Interviewer: The target is the radical SAM core domain-containing protein from Zestosphaera tikiterensis: MPPTHIKHHHQNKLEETATYKLFIPALKGRLSVVSLTSGGIVKIDWKAWTPQVYEALTGVNGVKAVERVKENVKLVNELSTSRPEPPLLVVSTLLVPGYVTIEEVEHIAEFLANVNPNIPYVLLAFYPKHLMSDLPTTSREHAFKAYEVARNAGLKEVFIGNVWLLSNSYTVKT

The starting nanobody, numbered sequentially along its chain, is: EVQLVESGGGVVQPGGSLRLSCVASRIDVGNSEMAWYRQTPGNQRDWLATILLGIFTSYADSVKGRFTVSRDNAKNTVYLQMNSLRPEDTALYYCRDDWGEYWGQGTLVTVSS

The predicted pose of the binder on its target:
């Protein structure tokens, strides 16, 4: 069973800022345009579709976290129609070997495409650091198959990040 | 390993402009999350601007409208154009690959009359 206390070892100031901005408008009881007027990108890190996988990766309540991410994507997407340049919303998923399967990516991508097929979706190559140091880096097959299913779900802007980290250390089931 | 080298810092009067450069090796700035930070003595580094995948940009409120991040993929370089500089912009400026967690060594900007 995967560890239940996979912490976000490398909380990016940008990612924390984006999460903070999303919650500030909700706390005030109305949607704020602060992020739109600031010109910032809201990057939402969608860790997994399946609540149990989300919980295994993060240690938080997976059901609530997945529902919150879905709500945040819809909210920020609605706000982005007010400011098309630069894009307000970018969603990313870290391709953790053995946890974030092709099916996980497919479900997330289908949700995103149903909301707005133009949402940029970044598939980030995993590099084992601190915790989970026994996992390989994301394989090329994993990343490219994830890219394919995300495109096939209807997303028009799909990217693979940190491509130089990709390996051939494992294959993925279709 | 990954190497990030900042340049373009210097002394400038209030209201002036500078363009900082960050030349990267062993990563592709157009396929990375590249960011600029600054630090004053005794303080933590403050995030200023990000350019994600060479396309998507974001700015801290303190610099929005005055600073612009951009890149040149052929030179594997990220830029920070700083306009309308103020004395409080005096700091050591760092380039960072946020996904990889690699820092440059910094370039000093001094804004003084």
């Amino acid at each position: 069973m995967p560890p239940t206390h996979i912490k976000h070892h490398h909380q990016n100031k940008l990612e924390e800022t984006a999460t903070y901005k999303l919650f500030i408008p909700a706390l005030k009881g109305r949607l704020s345009v602060v992020s739109l007027t600031s010109g910032g990108i809201v990057k939402i890190d969608w860790k997994a579709w399946t609540p149990q996988v989300y919980e295994a990766l993060t240690g938080v309540n997976g059901v609530k976290a997945v529902e919150r991410v879905k709500e945040n994507v819809k909210l920020v997407n609605e706000l982005s129609t007010s400011r098309p340049e630069p894009p307000l919303l970018v969603v990313s998923t870290l391709l953790v070997p053995g946890y974030v399967t092709i099916e996980e990516v497919e479900h997330i991508a289908e949700f995103l495409a149903n909301v707005n097929p133009n949402i940029p979706y970044v598939l980030l190559a995993f590099y084992p650091k601190h915790l989970m140091s026994d996992l390989p880096t994301t394989s090329r097959e994993h990343a490219f198959k994830a890219y394919e299913v995300a495109r096939n779900a209807g997303l028009k802007e799909v990217f693979i990040g940190n491509v130089w980290l990709l390996s051939n250390s494992y294959t993925v089931k279709t | 390993e990954v190497q990030l080298v900042e340049s373009g810092g210097g002394v400038v009067q209030p209201g002036g402009s500078l363009r900082l450069s960050c030349v990267a090796s062993r990563i592709d700035v157009g396929n990375s999350e590249m960011a600029w930070y600054r630090q004053t003595p005794g303080n933590q580094r403050d995030w200023l601007a990000t350019i994600l995948l060479g396309i998507f940009t974001s700015y801290a409120d303190s610099v929005k409208g005055r600073f612009t991040v951009s890149r040149d993929n052929a030179k594997n370089t990220v830029y920070l154009q700083m306009n309308s500089l103020r004395p409080e912009d005096t700091a050591l400026y760092y380039c960072r690959d946020d996904w990889g967690e690699y820092w440059g060594q910094g370039t000093l900007v001094t804004v003084s009359s």

Designer: Every structure and effect here comes from a computer prediction, with no laboratory measurement behind it.

Interviewer: Is N31G, in the binder's CDR1, likely to make it stickier toward the target?

Designer: No, binding is likely unchanged, so the parent stays. Asn31 hydrogen-bonds to the target's backbone at Ile160, Asn162 and Val163, whereas glycine only grazes the target. The binder resettles, and new hydrogen bonds from its Glu33 and Tyr37 to the target's Thr37 and Ser38 may compensate.

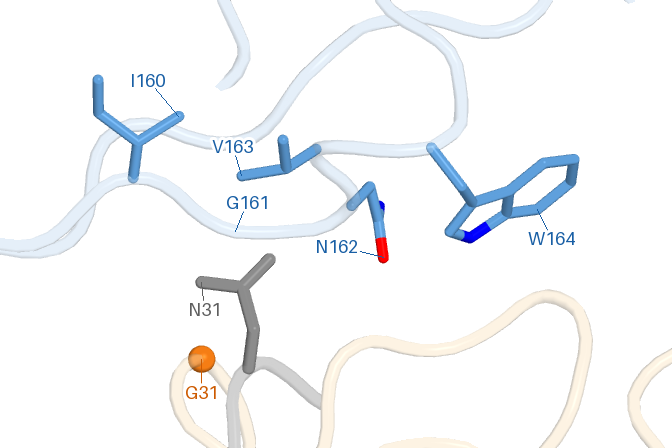
N31G near target Ile160 to Trp164, with the old side chain gray, the new one orange and target residues blue. Throughout, dashed lines are the polar contacts of just the one model drawn; the discussion ignores those that don't recur across predictions.

Interviewer: What's the likely effect of S32D, next door?

Designer: Likely a loss in binding. Ser32 has no lasting contact with the target, yet with aspartate the model cannot place the binder reliably. The contacts don't explain why.

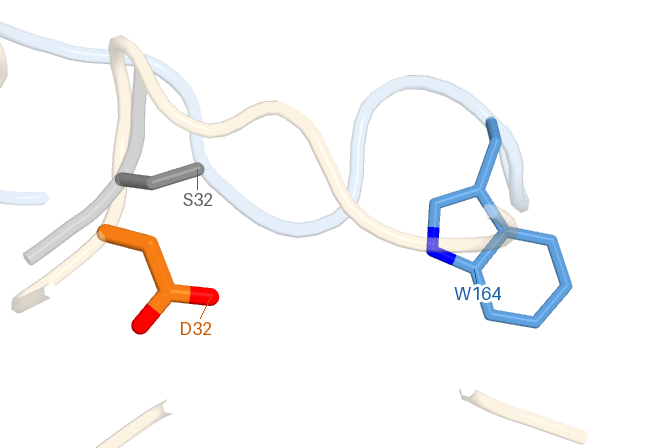
S32D with target Trp164.

Interviewer: Suppose S32Y were present. Would this be a poorer binder?

Designer: Yes, it is predicted to be poorer, with no dependable docking. Both a charged and an aromatic replacement cost something, so perhaps the loop needs a small residue here.

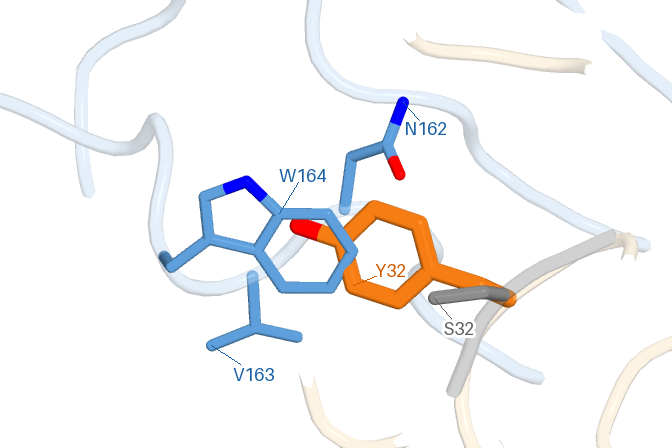
S32Y laid onto the parent's pose, with target Asn162, Val163 and Trp164.

Interviewer: Will the target be bound less tightly after E33D, L53P, T57V and E101D together?

Designer: Yes, less tightly in the prediction, and the binder's placement becomes uncertain. In the parent, Glu33 forms a salt bridge with target Lys43, Leu53 rests against target Val122 and Phe159, Thr57 makes only glancing contact, and Glu101 hydrogen-bonds to target His10. Proline could distort CDR2, but no single edit can be blamed.

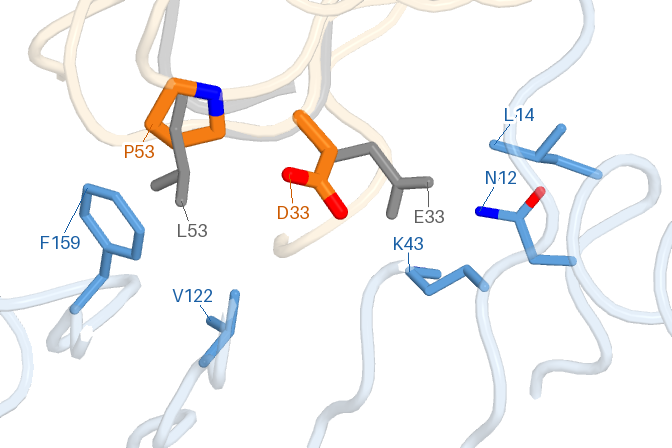
L53P and E33D laid onto the parent's pose, with target Lys43, Val122 and Phe159.

Interviewer: Is F56V, in CDR2, likely to make the binder stickier?

Designer: No, likely less sticky. The binder's Phe56 lies against a hydrophobic patch formed by the target's Pro87, Val90, Pro120 and Phe159. Valine yields no convincing complex, probably because it is too short to cover that surface.

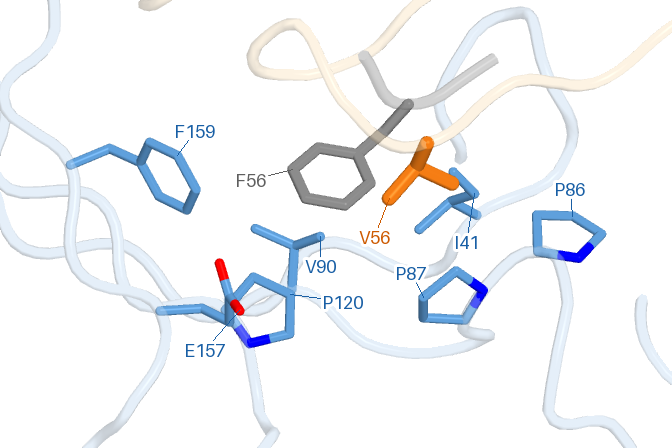
F56V with target Pro87, Val90, Pro120 and Phe159.

Interviewer: What's the likely effect of N31F?

Designer: Likely a loss in binding, with no trustworthy arrangement of the pair. Phenylalanine cannot make Asn31's side-chain hydrogen bonds to the target backbone. Neither can glycine, which is tolerated, so the ring's bulk is the more plausible problem.

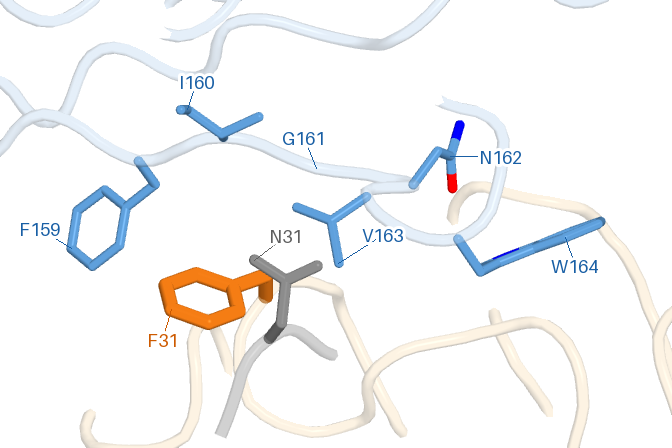
N31F with target Phe159 to Trp164.

Interviewer: Suppose E33Q, L53I, F56I and E101Y were all present. Would the binder be poorer?

Designer: Yes, the model expects a poorer one and cannot settle on a docking. Gln33 lacks the charge that pairs with target Lys43, isoleucines at 53 and 56 reshape the surface facing target Phe159, and Tyr101 replaces the acid that bonds to target His10. Any of these might contribute.

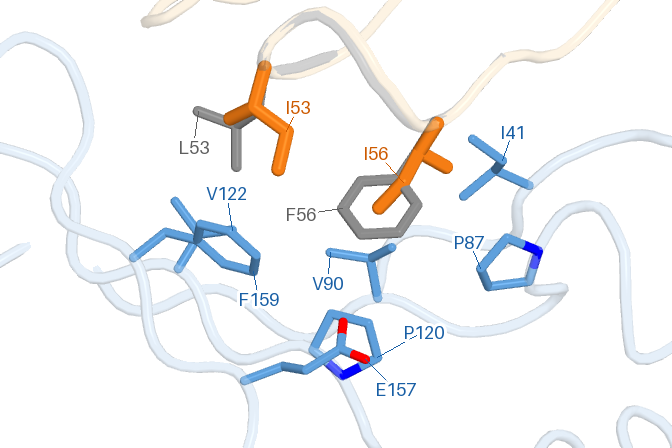
F56I and L53I laid onto the parent's pose, with target Pro87, Val90, Val122 and Phe159.

Interviewer: Will the target be bound less tightly after D28E, N31D, L52F and Y59W?

Designer: Yes, weaker binding is predicted, again without a reliable placement. The parent's Asp28 and Tyr59 only brush the target, while its Leu52 sits against target Val90. Asp31 would lose asparagine's side-chain hydrogen-bond donor, and Phe52 might crowd its neighbours, but the effects can't be separated.

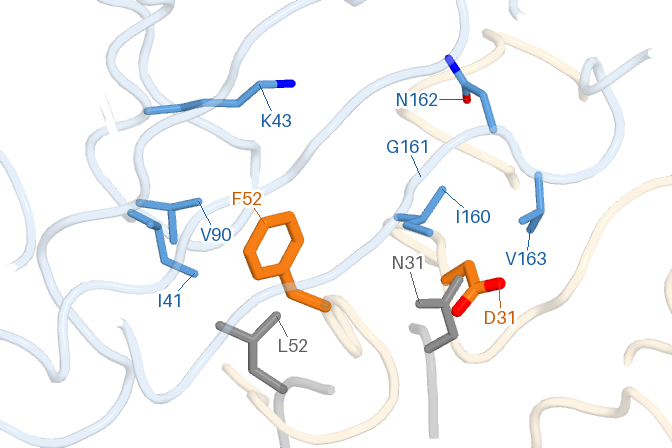
N31D and L52F with target Val90 and Ile160 to Val163.

Interviewer: Is G100L, in CDR3, likely to make the binder stickier?

Designer: Yes, likely far stickier, and this design becomes the parent. Gly100 offers only a backbone hydrogen bond to target Lys129. As the binder adjusts its position, leucine settles against the target's Trp164 and Leu165. It probably buries hydrophobic surface that glycine leaves uncovered.

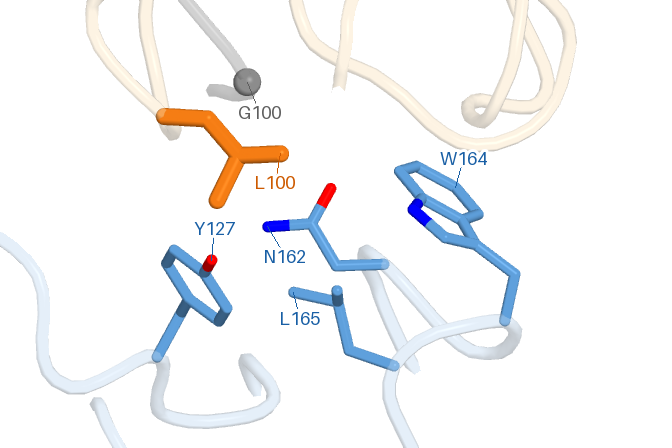
G100L with target Tyr127, Asn162, Trp164 and Leu165.

Interviewer: What's the likely effect of D28L, in CDR1?

Designer: Likely a gain in binding, so it is carried forward too. In this parent, Asp28 already leans on target Trp164, and leucine keeps that contact, presumably suiting the indole ring better than a charge does. The binder also moves: its Phe56 trades target Leu88 for Pro87, and its Lys64 gains a hydrogen bond to the backbone of target Ser38.

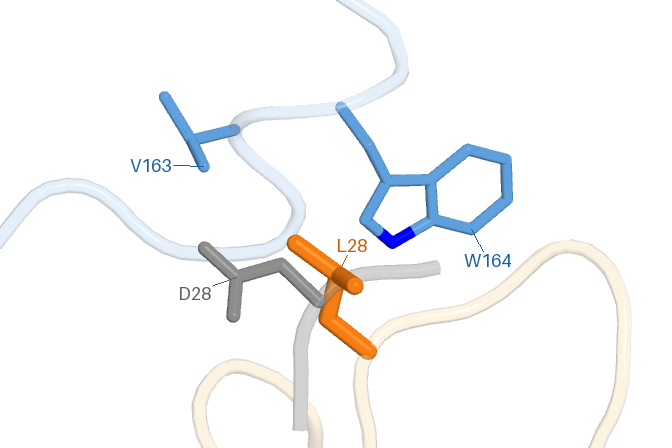
D28L with target Val163 and Trp164.

Interviewer: Suppose S32W were added. Would that make a poorer binder?

Designer: Yes, a far poorer one by prediction. The binder's Ser32 now just skims target Asn162 and Trp164, and tryptophan leaves no credible docking. Like aspartate and tyrosine, it is larger than serine, which suggests there is little room.

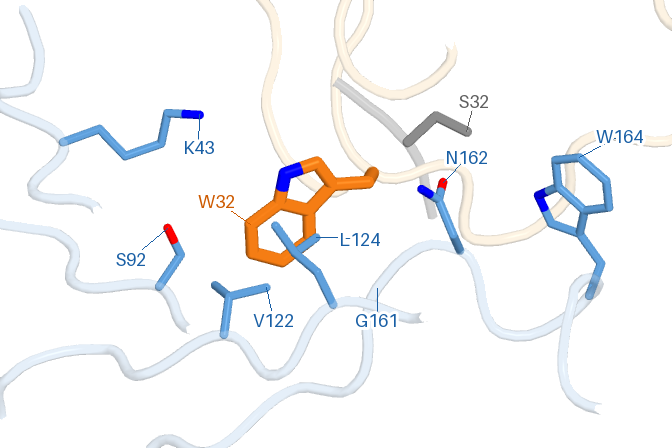
S32W laid onto the parent's pose, with target Val122, Leu124, Asn162 and Trp164.

Interviewer: Will the target be bound less tightly after L100I?

Designer: Yes, less tightly in the model, so leucine stays. Leu100 touches target Trp164 and bonds through its backbone to target Lys129, whereas isoleucine lies against target Tyr127 instead. The binder's Glu101 also exchanges its backbone bond to Lys129 for a salt bridge. The two isomers are similarly greasy, so shape seems to matter.

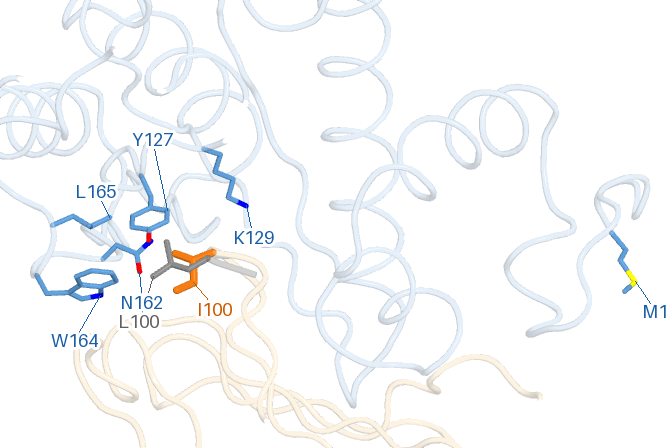
L100I with target Tyr127, Lys129, Trp164 and Leu165.

Interviewer: Are R26S, E33D, F56W and T57I together likely to make the binder stickier?

Designer: Yes, likely stickier, and this becomes the parent. Where Arg26 only grazes target Trp164, Ser26 bonds to it through the backbone. Asp33 keeps the salt bridge with target Lys43. Trp56 holds onto the target's Pro87, Pro120 and Phe159 and exchanges Ile41 for Val90, while Ile57, like threonine, stays peripheral. The binder's Lys64 loses its hold on target Ser38. A broader ring on a hydrophobic patch is plausibly helpful, but the credit belongs to the whole set.

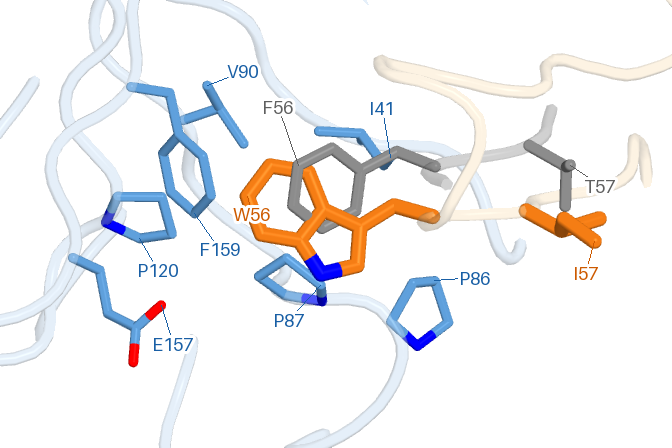
F56W and T57I with target Pro86, Pro87, Val90, Pro120 and Phe159.

Interviewer: What's the likely effect of L100E?

Designer: Likely a large loss in binding. In this parent, Leu100 rests against target Asn162 and makes the backbone bond to target Lys129. Glutamate finds no stable partner, and the binder docks differently. A charge probably fits poorly so near the target's Trp164 and Leu165.

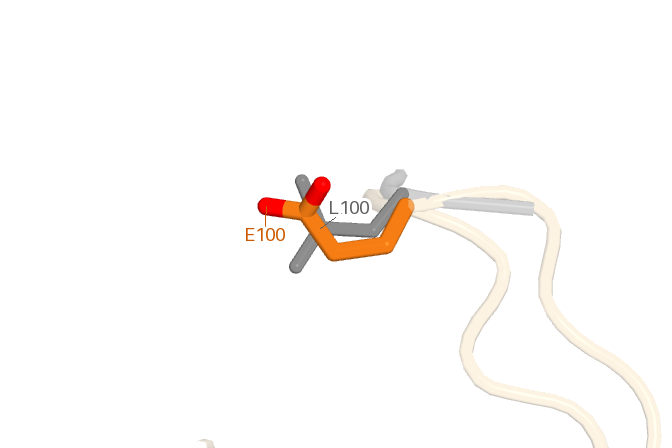
L100E with the parent laid onto the new pose, and no target residue close enough to draw.

Interviewer: Suppose L100A were present instead. Would the binder be poorer?

Designer: Yes, it is expected to be much poorer. Alanine keeps neither of leucine's contacts. As the binder shifts, its Asn31, Trp99 and Glu101 lose contacts with the target's Trp164, Gly161 and Lys129 respectively, although its Ile55 gains target Phe159. Leucine's reach seems to help seat the surrounding interface.

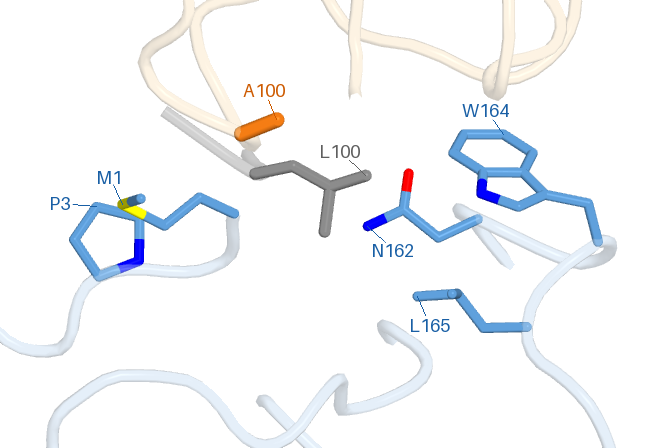
L100A with target Asn162, Trp164 and Leu165.

Interviewer: Will the target be bound less tightly after I27V, in CDR1?

Designer: Yes, far less tightly, the prediction says. The binder's Ile27 presses against target Trp164, and with valine the model finds no secure placement. Valine is only a carbon smaller, so this may be a close fit, or Ile27 may help shape the loop.

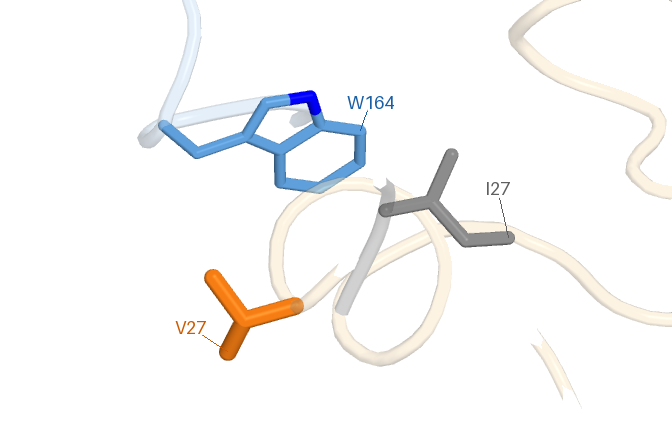
I27V laid onto the parent's pose, with target Trp164.

Interviewer: Is L100Y likely to make the binder stickier?

Designer: No, likely less sticky. Tyrosine retains leucine's contacts with target Lys129 and Asn162, reaches target Tyr127 and Leu165, and adds hydrogen bonds to Asn162 and the backbone of target Ala125. However, the binder shifts, and its Ser26 and Asn31 lose their contacts with target Trp164. The larger ring may gain locally at CDR1's expense.

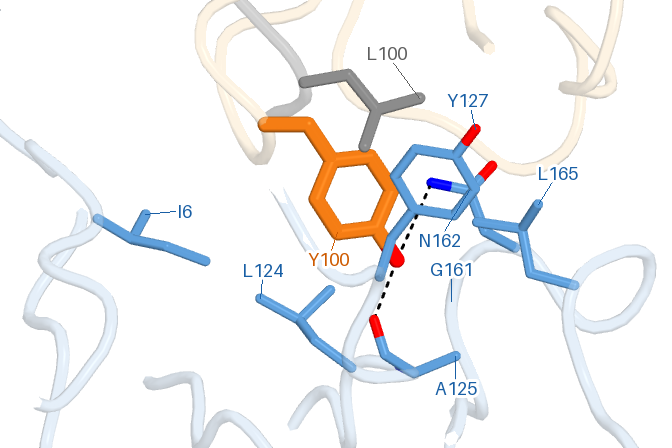
L100Y with target Ala125, Tyr127, Asn162 and Leu165.

Interviewer: Which design comes out best overall?

Designer: The one carrying R26S, D28L, E33D, F56W, T57I and G100L. It is predicted to bind far better than the starting nanobody, with a confidently modelled interface. Its sequence is: EVQLVESGGGVVQPGGSLRLSCVASSILVGNSDMAWYRQTPGNQRDWLATILLGIWISYADSVKGRFTVSRDNAKNTVYLQMNSLRPEDTALYYCRDDWLEYWGQGTLVTVSS

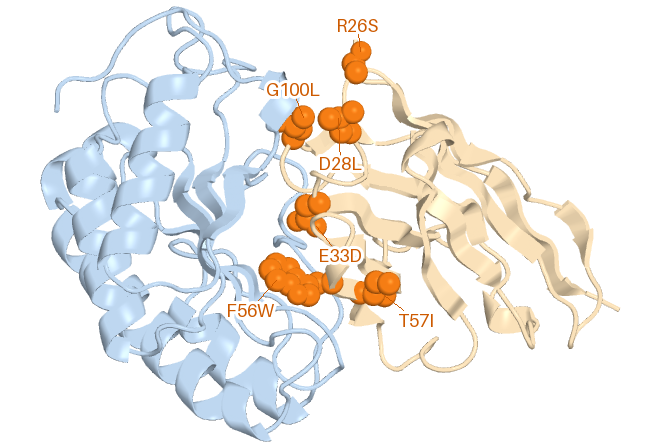
The final complex, with the target pale blue, the binder pale orange and the side chains that differ from the start as orange spheres.

Interviewer: What does this target want from a binder?

Designer: The predictions favor hydrophobic side chains of the right shape around the target's Trp164: isoleucine at binder position 27, leucine at 28 and, above all, leucine at 100, beside target Asn162. They also favor a large aromatic at 56, over the target's Pro87, Val90, Pro120 and Phe159. The binder's Leu52 and Leu53 extend that cover, and its Trp99 lies on target Val122, Leu124 and Gly161.

On the polar side, the best model has the binder's Asp33 and Asp98 paired with target Lys43, and the backbone at 100 and 101 bonded to target Lys129. The binder's Asn31 bonds to the target's backbone, though glycine does about as well in the starting design.

The predictions argue against enlarging Ser32, putting a bulky ring at 31, shrinking 27 or 56, and making 100 small, acidic, beta-branched or as large as tyrosine. Extra contacts at one position may not pay if they pull CDR1 away from the target's Trp164.